# Side-chain changes in a minibinder against a cyanovirin-N domain-containing protein

The target was the cyanovirin-N domain-containing protein of *Trichosporon asahii* var. *asahii*.

Target sequence: MKYTLALFALTGALAAPSERRQQPNGGGSVIPSTIRLEGTNLCVHAHQFISEVVDSVNLQMCQVTVEDNDKNGAPNAPDQGWISTEQGTEQASYPGWCLGVTGNGQAAIAQCGVESDEIRSSDIVFNGQNLCMAGTRECFAVRQYDDTAGNLFLTDDTGIFANFVFPYLVK

Starting binder sequence: MPKPSPKPPKNPALMLRASIHIAEQVEAGVPPDDVDVSQFIDPDDPEEYGERLLLMIDRYKRALR

This is the structural model for those sequences.
């Protein structure tokens, strides 16, 4: 039974046509897509959430092909679908949950915009092909990875920043 | 802004389908508040899913500015 969303009238009246978000550096996408480590079949993956704050994010084998992702987004990869804008990188299946980073630099899933002792930031954005903590020069790098998995950590060492492929799908 | 839901949904595939549907409708020119999301309410927990779908609509309203 649906009660809430279809009953809301537009309160803000956002009738104006939106700008298209087809910008390779720092642009946004409204269609969910995988975030793939360039040159690999590893995708940013949100693991099953047991707690609100310190659930892990790492790299796992992509659950959709590049071709299917480019055509349809991430329709069969619910833990690997992301929407990324200037306001952060939100998990497509978990509204209100964003890619974040812990105080010791590890990638984590975090409530968007909610302060926490464990989460240093939930405002991770693309800068070109790099995923970076907004307002800083720190971006994710990858360690301990092979064909099946890898770990993400935040660093200020630009020489090791990871390059990701994130298509900005617009109709 | 109210705080986000305290836990992710137990059926994330349903939420992913909702996200894609809203995105497709928005790209076709439907305002986010007018998108019919009733098909994405899990009947086992309709109040929780209603709240999550509101957060999802709000996500797209922010993305459109």
């Amino acid at each position: 039974m649906k009660y809430t969303l279809a009953l809301f009238a537009l309160t803000g009246a956002l009738a104006a046509p939106s700008e298209r978000r087809q910008q390779p550096n720092g642009g946004g996408s409204v269609i969910p897509s995988t975030i793939r480590l360039e040159g690999t079949n590893l995708c940013v993956h949100a693991h099953q959430f047991i707690s609100e704050v310190v659930d892990s994010v790492n790299l796992q084998m992509c659950q959709v092909t590049v071709e299917d992702n480019d055509k349809n987004g991430a329709p069969n990869a619910p833990d690997q679908g992301w929407i990324s804008t200037e306001q952060g990188t939100e998990q497509a299946s978990y509204p209100g949950w964003c890619l974040g980073v812990t105080g010791n630099g590890q990638a984590a899933i975090a409530q968007c915009g909610v302060e926490s002792d464990e989460i240093r930031s939930s405002d991770i954005v693309f800068n070109g092909q790099n995923l970076c903590m907004a307002g800083t020069r720190e971006c994710f790098a990858v360690r301990q990875y092979d064909d099946t998995a890898g770990n993400l950590f935040l660093t200020d060492d630009t020489g090791i920043f990871a390059n990701f492929v994130f298509p900005y799908l617009v109709k | 802004m109210p705080k986000p839901s305290p836990k992710p949904p137990k059926n994330p595939a349903l939420m992913l389908r909702a996200s894609i549907h809203i995105a497709e409708q928005v790209e076709a020119g439907v305002p986010p508040d007018d998108v019919d999301v009733s098909q994405f309410i899990d009947p086992d927990d309709p109040e929780e899913y209603g709240e999550r779908l509101l957060l999802m609509i709000d996500r797209y309203k922010r993305a459109l500015r």

All structures and effects on binding are a model's predictions, and none was measured.

## Helix 1

Candidate 1 combined P12→I and M15→Y, and computed binding went down sharply. In the starting binder, P12 rested on target P78 and hydrogen-bonded through its backbone to target S93, which M15 also touched. The candidate could not be placed reliably, so the cost could not be assigned to either change.

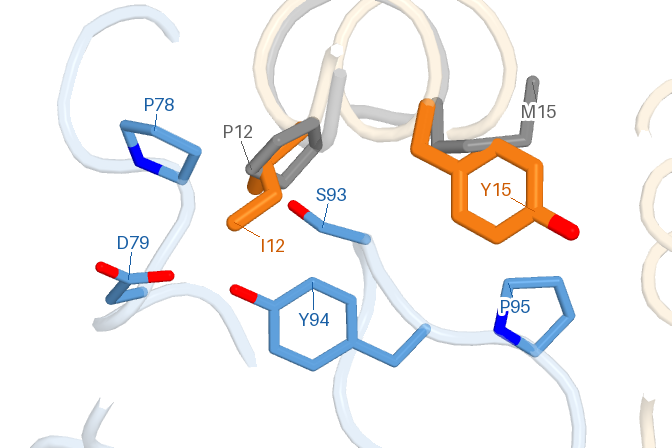
P12→I and M15→Y overlaid on the parent pose near target P78, S93 and Y94, with old side chains gray, new ones orange and target residues blue. These views use one predicted model apiece and draw its polar contacts as dashes; the text counts only contacts that most of the models share.

The predicted effect of M15→F with I20→A, candidate 2, was strongly negative. The parent's M15 lay against target S93, and I20 against target P32 and P75. No dependable pose emerged. A rigid ring at 15 may have fitted poorly, or alanine may have left the prolines uncovered.

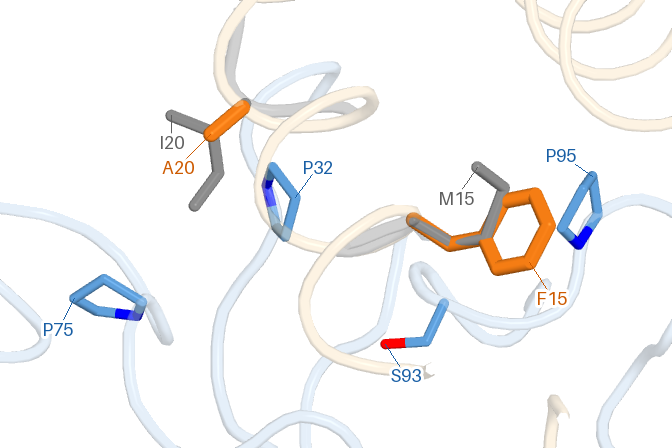
M15→F and I20→A overlaid on the parent pose, with target P32, P75 and S93.

Candidate 3, A23→I alone, was predicted to be highly damaging. Binder A23 had packed against target I31, whereas the isoleucine variant found no convincing placement. The helix probably passed too close to the target here to admit a branched side chain.

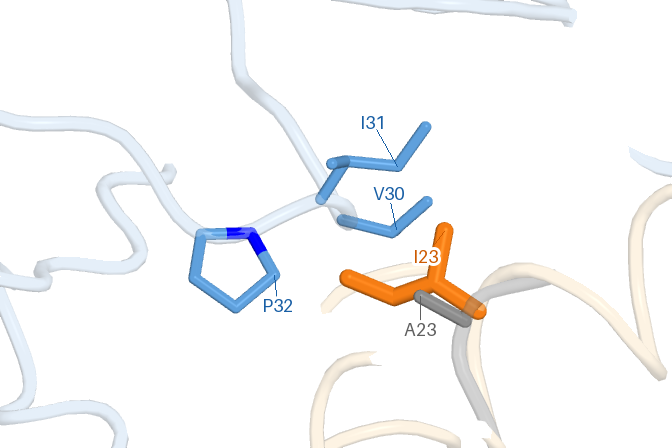
A23→I overlaid on the parent pose beside target V30, I31 and P32.

L16→Y was predicted to be neutral in candidate 4. Tyrosine kept leucine's contacts with target P32, P75 and P78, spread onto neighbors including A77 and G81, and hydrogen-bonded to the target A74 backbone. However, binder P12 lost target P78 and binder I20 lost target P75, which may have offset the gains. The starting binder remained the parent sequence.

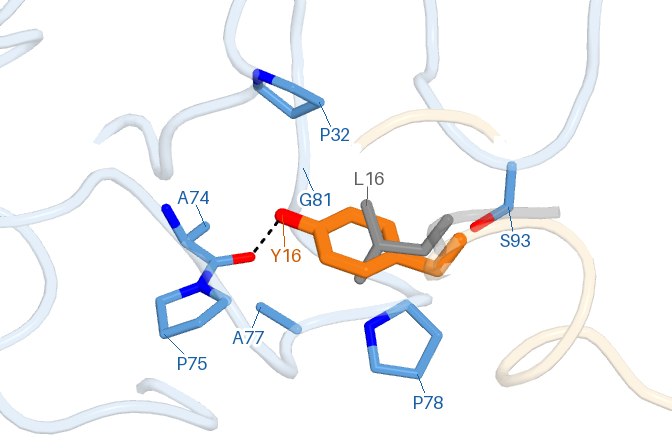
L16→Y among target P32, A74, P75 and P78.

Candidate 5 carried S19→F and ranked lower. The serine had only grazed target P32, I83 and A92, and with phenylalanine the pose became uncertain. The gap there was perhaps too shallow for an aromatic ring.

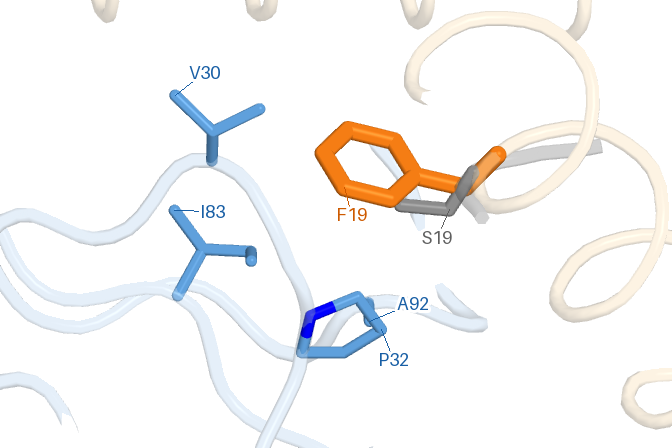
S19→F near target P32, I83 and A92.

## Helix 2 and the C-terminus

With L53→I and R65→L, candidate 6, computed binding went down. Binder L53 had no persistent target contact, and R65 only brushed target R21. The candidate gave no trustworthy pose, and these sparse contacts did not explain why.

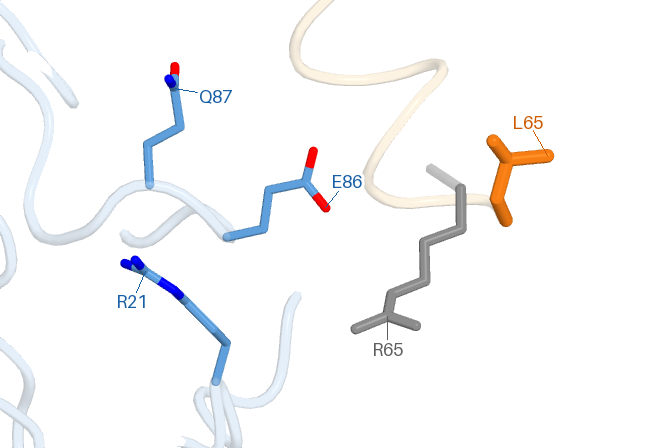
R65→L near target R21, E86 and Q87.

## The helices against the target's V30 and S93 loops

Candidate 7, A23→G, was predicted to be strongly advantageous and became the parent sequence. Glycine hardly touched target V30 and I31, but the binder shifted and its S19 gained a hydrogen bond to the target A92 backbone. Binder P12 lost its bond to target S93, and binder L16 and I20 came off target P32 and P75, respectively. Given the isoleucine result, removing the methyl group probably relieved crowding and let the helix settle differently.

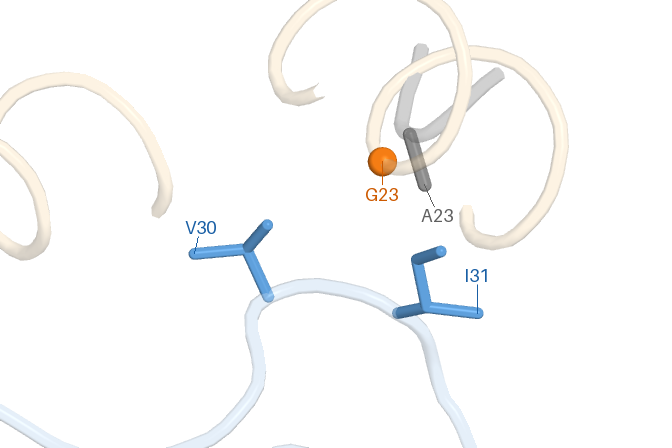
A23→G beside target V30 and I31.

L16→Y, L55→V and A63→Q together were predicted to be deleterious in candidate 8. Tyrosine again lay along target A77 and P78 and bonded to the A74 backbone, V55 kept target P95, and Q63 reached target T85. Binder S19 and R59, however, both lost their hydrogen bonds to the target A92 backbone. Those losses may have outweighed the added packing.

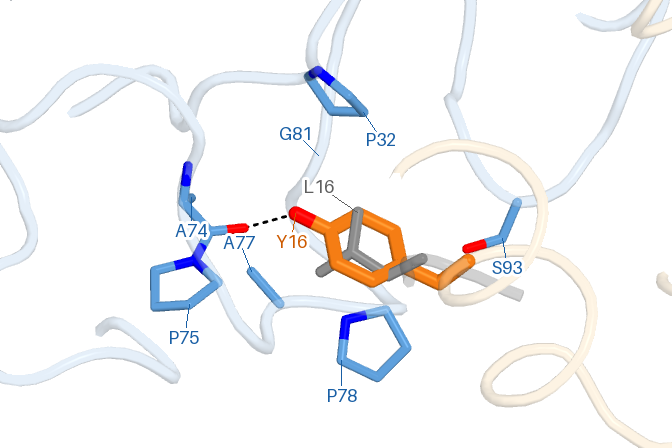
L16→Y with target P32, A74, A77 and P78.

Candidate 9, bearing P12→K, L55→F and R59→K, ranked below the parent sequence. In a shifted pose, K12 formed a salt bridge with target D79, and F55 extended from target P95 to G96. K59 retained the salt bridge to target E90 but not arginine's hydrogen bond to the A92 backbone. Lysine cannot donate hydrogen bonds in as many directions as arginine, so charge alone may have been insufficient.

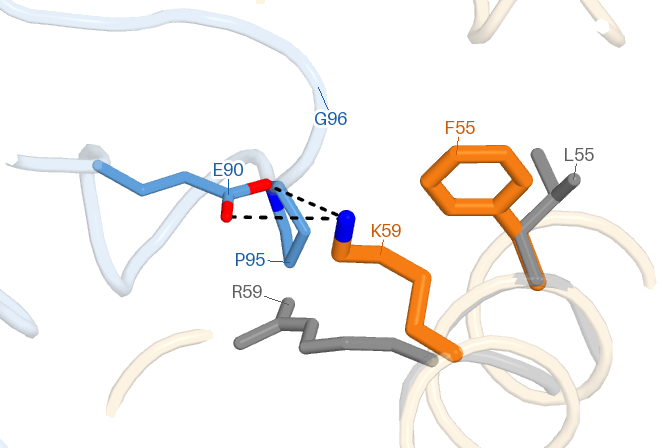
R59→K and L55→F near target E90, P95 and G96, with the parent laid onto the new pose.

For candidate 10, P12→V with M56→A, the predicted effect was markedly negative. The parent's P12 had only skimmed target S93 and Y94, while M56 packed on target P95. No reliable pose was obtained. Either the loss of nonpolar cover on P95 or the loss of proline's rigidity early in helix 1 could have contributed.

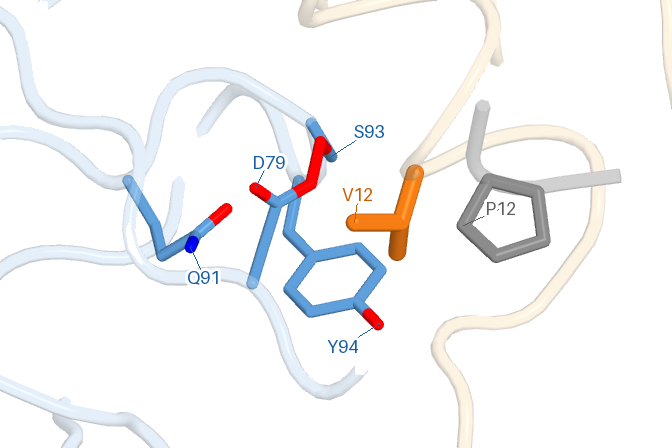
P12→V overlaid on the parent pose near target S93 and Y94.

Computed binding went up with S19→A and A63→L, making candidate 11 the parent sequence. A19 gave up serine's hydrogen bond but stayed against target A92. L63 packed on target V30, which alanine had scarcely reached, and binder E27 gained hydrogen bonds to target S29 and the V30 backbone. Better nonpolar contact with V30 and alanine's preference for helices may both have helped, although neither change was tested alone.

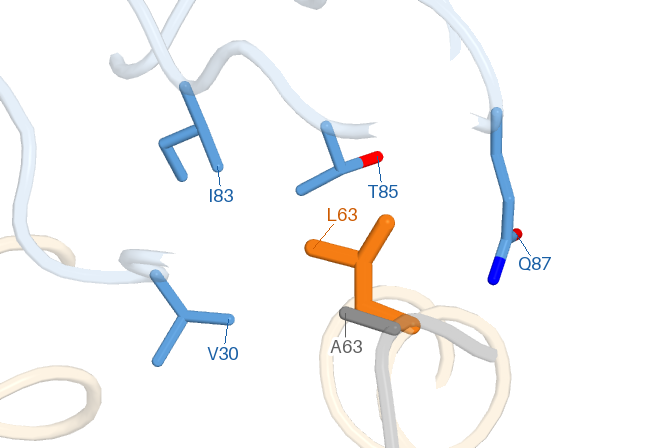
A63→L near target V30, I83 and T85.

Candidate 12 added M15→L, I22→L and R65→Q, was predicted to be beneficial, and replaced the parent sequence. L15 touched target Y94 as well as the S93 that methionine had contacted, and binder P2 gained contact with target E118. Neither L22 nor Q65 engaged the target consistently. Leucine's fit against the tyrosine was a plausible contributor, but effects within the binder could not be excluded.

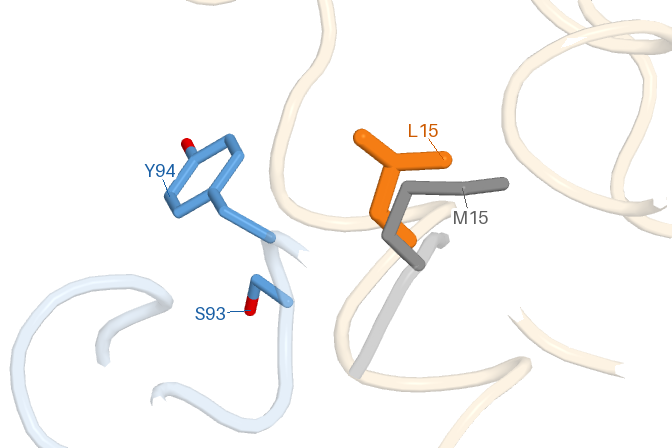
M15→L beside target S93 and Y94.

L16→I with G23→I, candidate 13, ranked far lower. The parent's L16 packed on target A77 and P78, and G23 lay just off target V30 and I31. The candidate had no credible pose. Isoleucine at 23 had been damaging by itself in candidate 3, making crowding there the likelier cause.

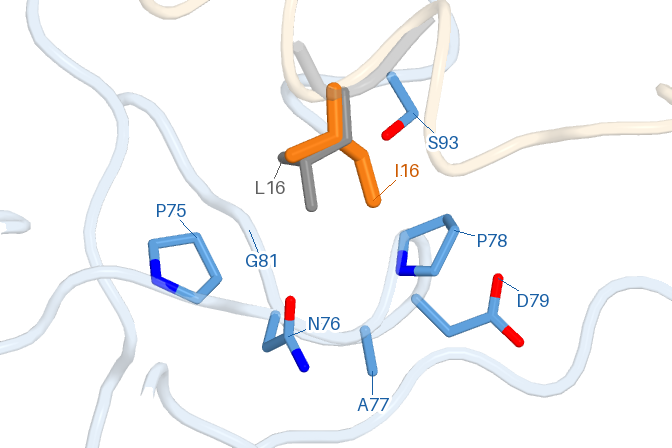
L16→I overlaid on the parent pose near target P75, A77 and P78.

## The N-terminal loop

Candidate 14, P2→M, was predicted to be tolerated, with no gain, and was not retained. Methionine lost proline's packing on target V53 and E118. Nearby, binder P4 replaced P6 against target W97, suggesting that this loop could exchange one set of contacts for another at little cost.

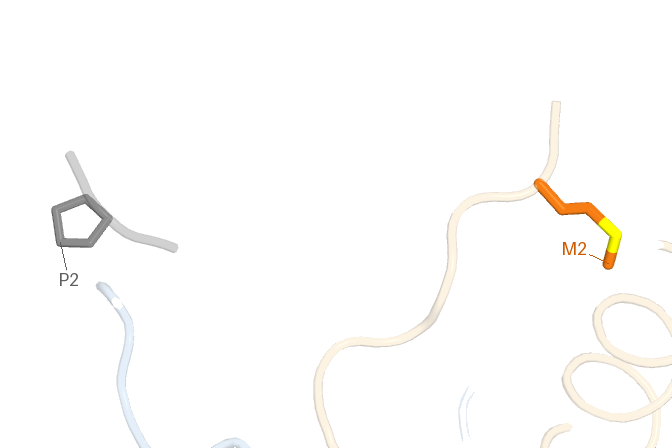
P2→M with the parent laid onto the new pose and no target residue near enough to be drawn.

## The helices against the target's prolines and E90

I20→R with E51→N left computed binding about level in candidate 15, and the parent sequence was kept. As the pose shifted, R20 exchanged isoleucine's packing on target P32 for a hydrogen bond to the target P75 backbone. Position 51 made no lasting target contact in either form. The polar bond may have roughly compensated for the lost packing.

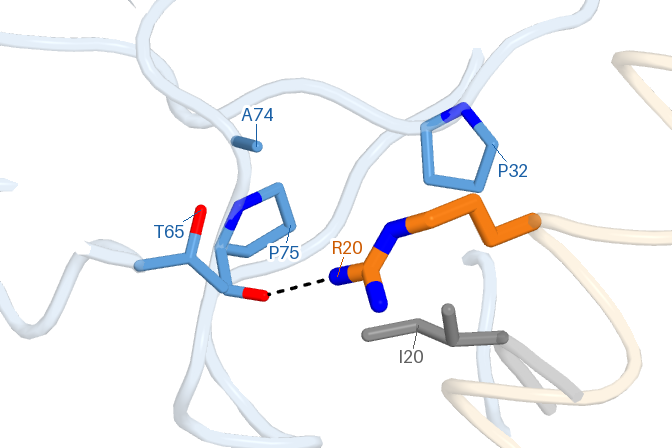
I20→R near target P32, A74 and P75.

A19→G with R59→Q, candidate 16, was predicted to be severely deleterious. G19 no longer packed on target A92. Q59 still hydrogen-bonded to target E90 and touched P95, but lost the salt bridge and the bonds to the target Q91 and A92 backbones. The binder shifted, taking its L15 off target Y94 and its L63 off target V30. Both changes plausibly loosened the hold around A92, and glycine may also have weakened the helix.

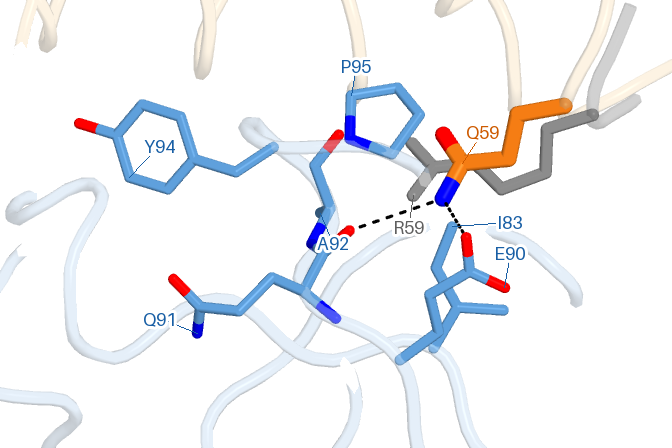
R59→Q with target E90, Q91, A92 and P95.

Candidate 17 combined S5→P, P12→T and L63→R, and computed binding went down steeply. P5 lacked serine's hydrogen bonds to target D55 and the Q48 backbone. T12 kept target P78 and added Y94, which binder L15 lost. R63 stayed on target V30 and bonded to the target S29 and S84 backbones. Releasing the N-terminal loop may have cost more than these additions returned, but the changes were not separated.

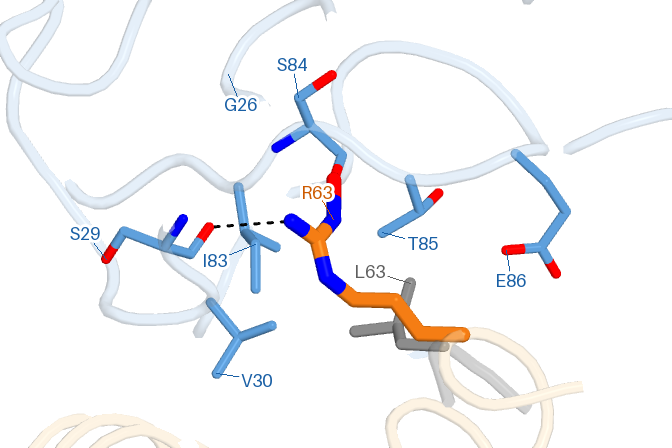
L63→R near target S29, V30 and S84.

## The overall interface

Candidate 12 was the best design, ranking far above the start with a confidently predicted interface. It carried M15→L, S19→A, I22→L, A23→G, A63→L and R65→Q.

Final binder sequence: MPKPSPKPPKNPALLLRAAIHLGEQVEAGVPPDDVDVSQFIDPDDPEEYGERLLLMIDRYKRLLQ

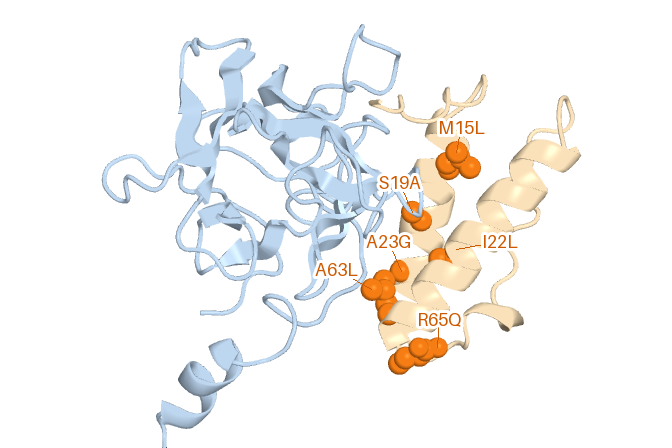
The final complex, with the target pale blue, the binder pale orange and side chains that differ from the start as orange spheres.

The predictions favor very small side chains where helix 1 passes the target: glycine at binder 23, opposite target V30 and I31, and alanine or serine at 19, against target A92. Position 23 gave the clearest evidence, with large, opposite effects from single changes.

Around these sites, the models favor moderate nonpolar side chains: binder L15 on target S93 and Y94, P12 and L16 on target P78, L55 and M56 on target P95, and L63 on target V30. Much of this support came from combined changes. Binder 2 and 20 appeared more permissive.

The favored polar anchor is binder R59, which paired with target E90 while bonding to the Q91 and A92 backbones. Binder E27 and Y60 bonded to the target V30 backbone, and binder S5 to target Q48 and D55.

The predictions argue against bulk at binder 19 or 23 and, less directly, against aromatic rings at 15 or replacing S5, P12 or R59. Extra contacts, such as those of tyrosine at 16, brought no computed gain when existing ones were displaced.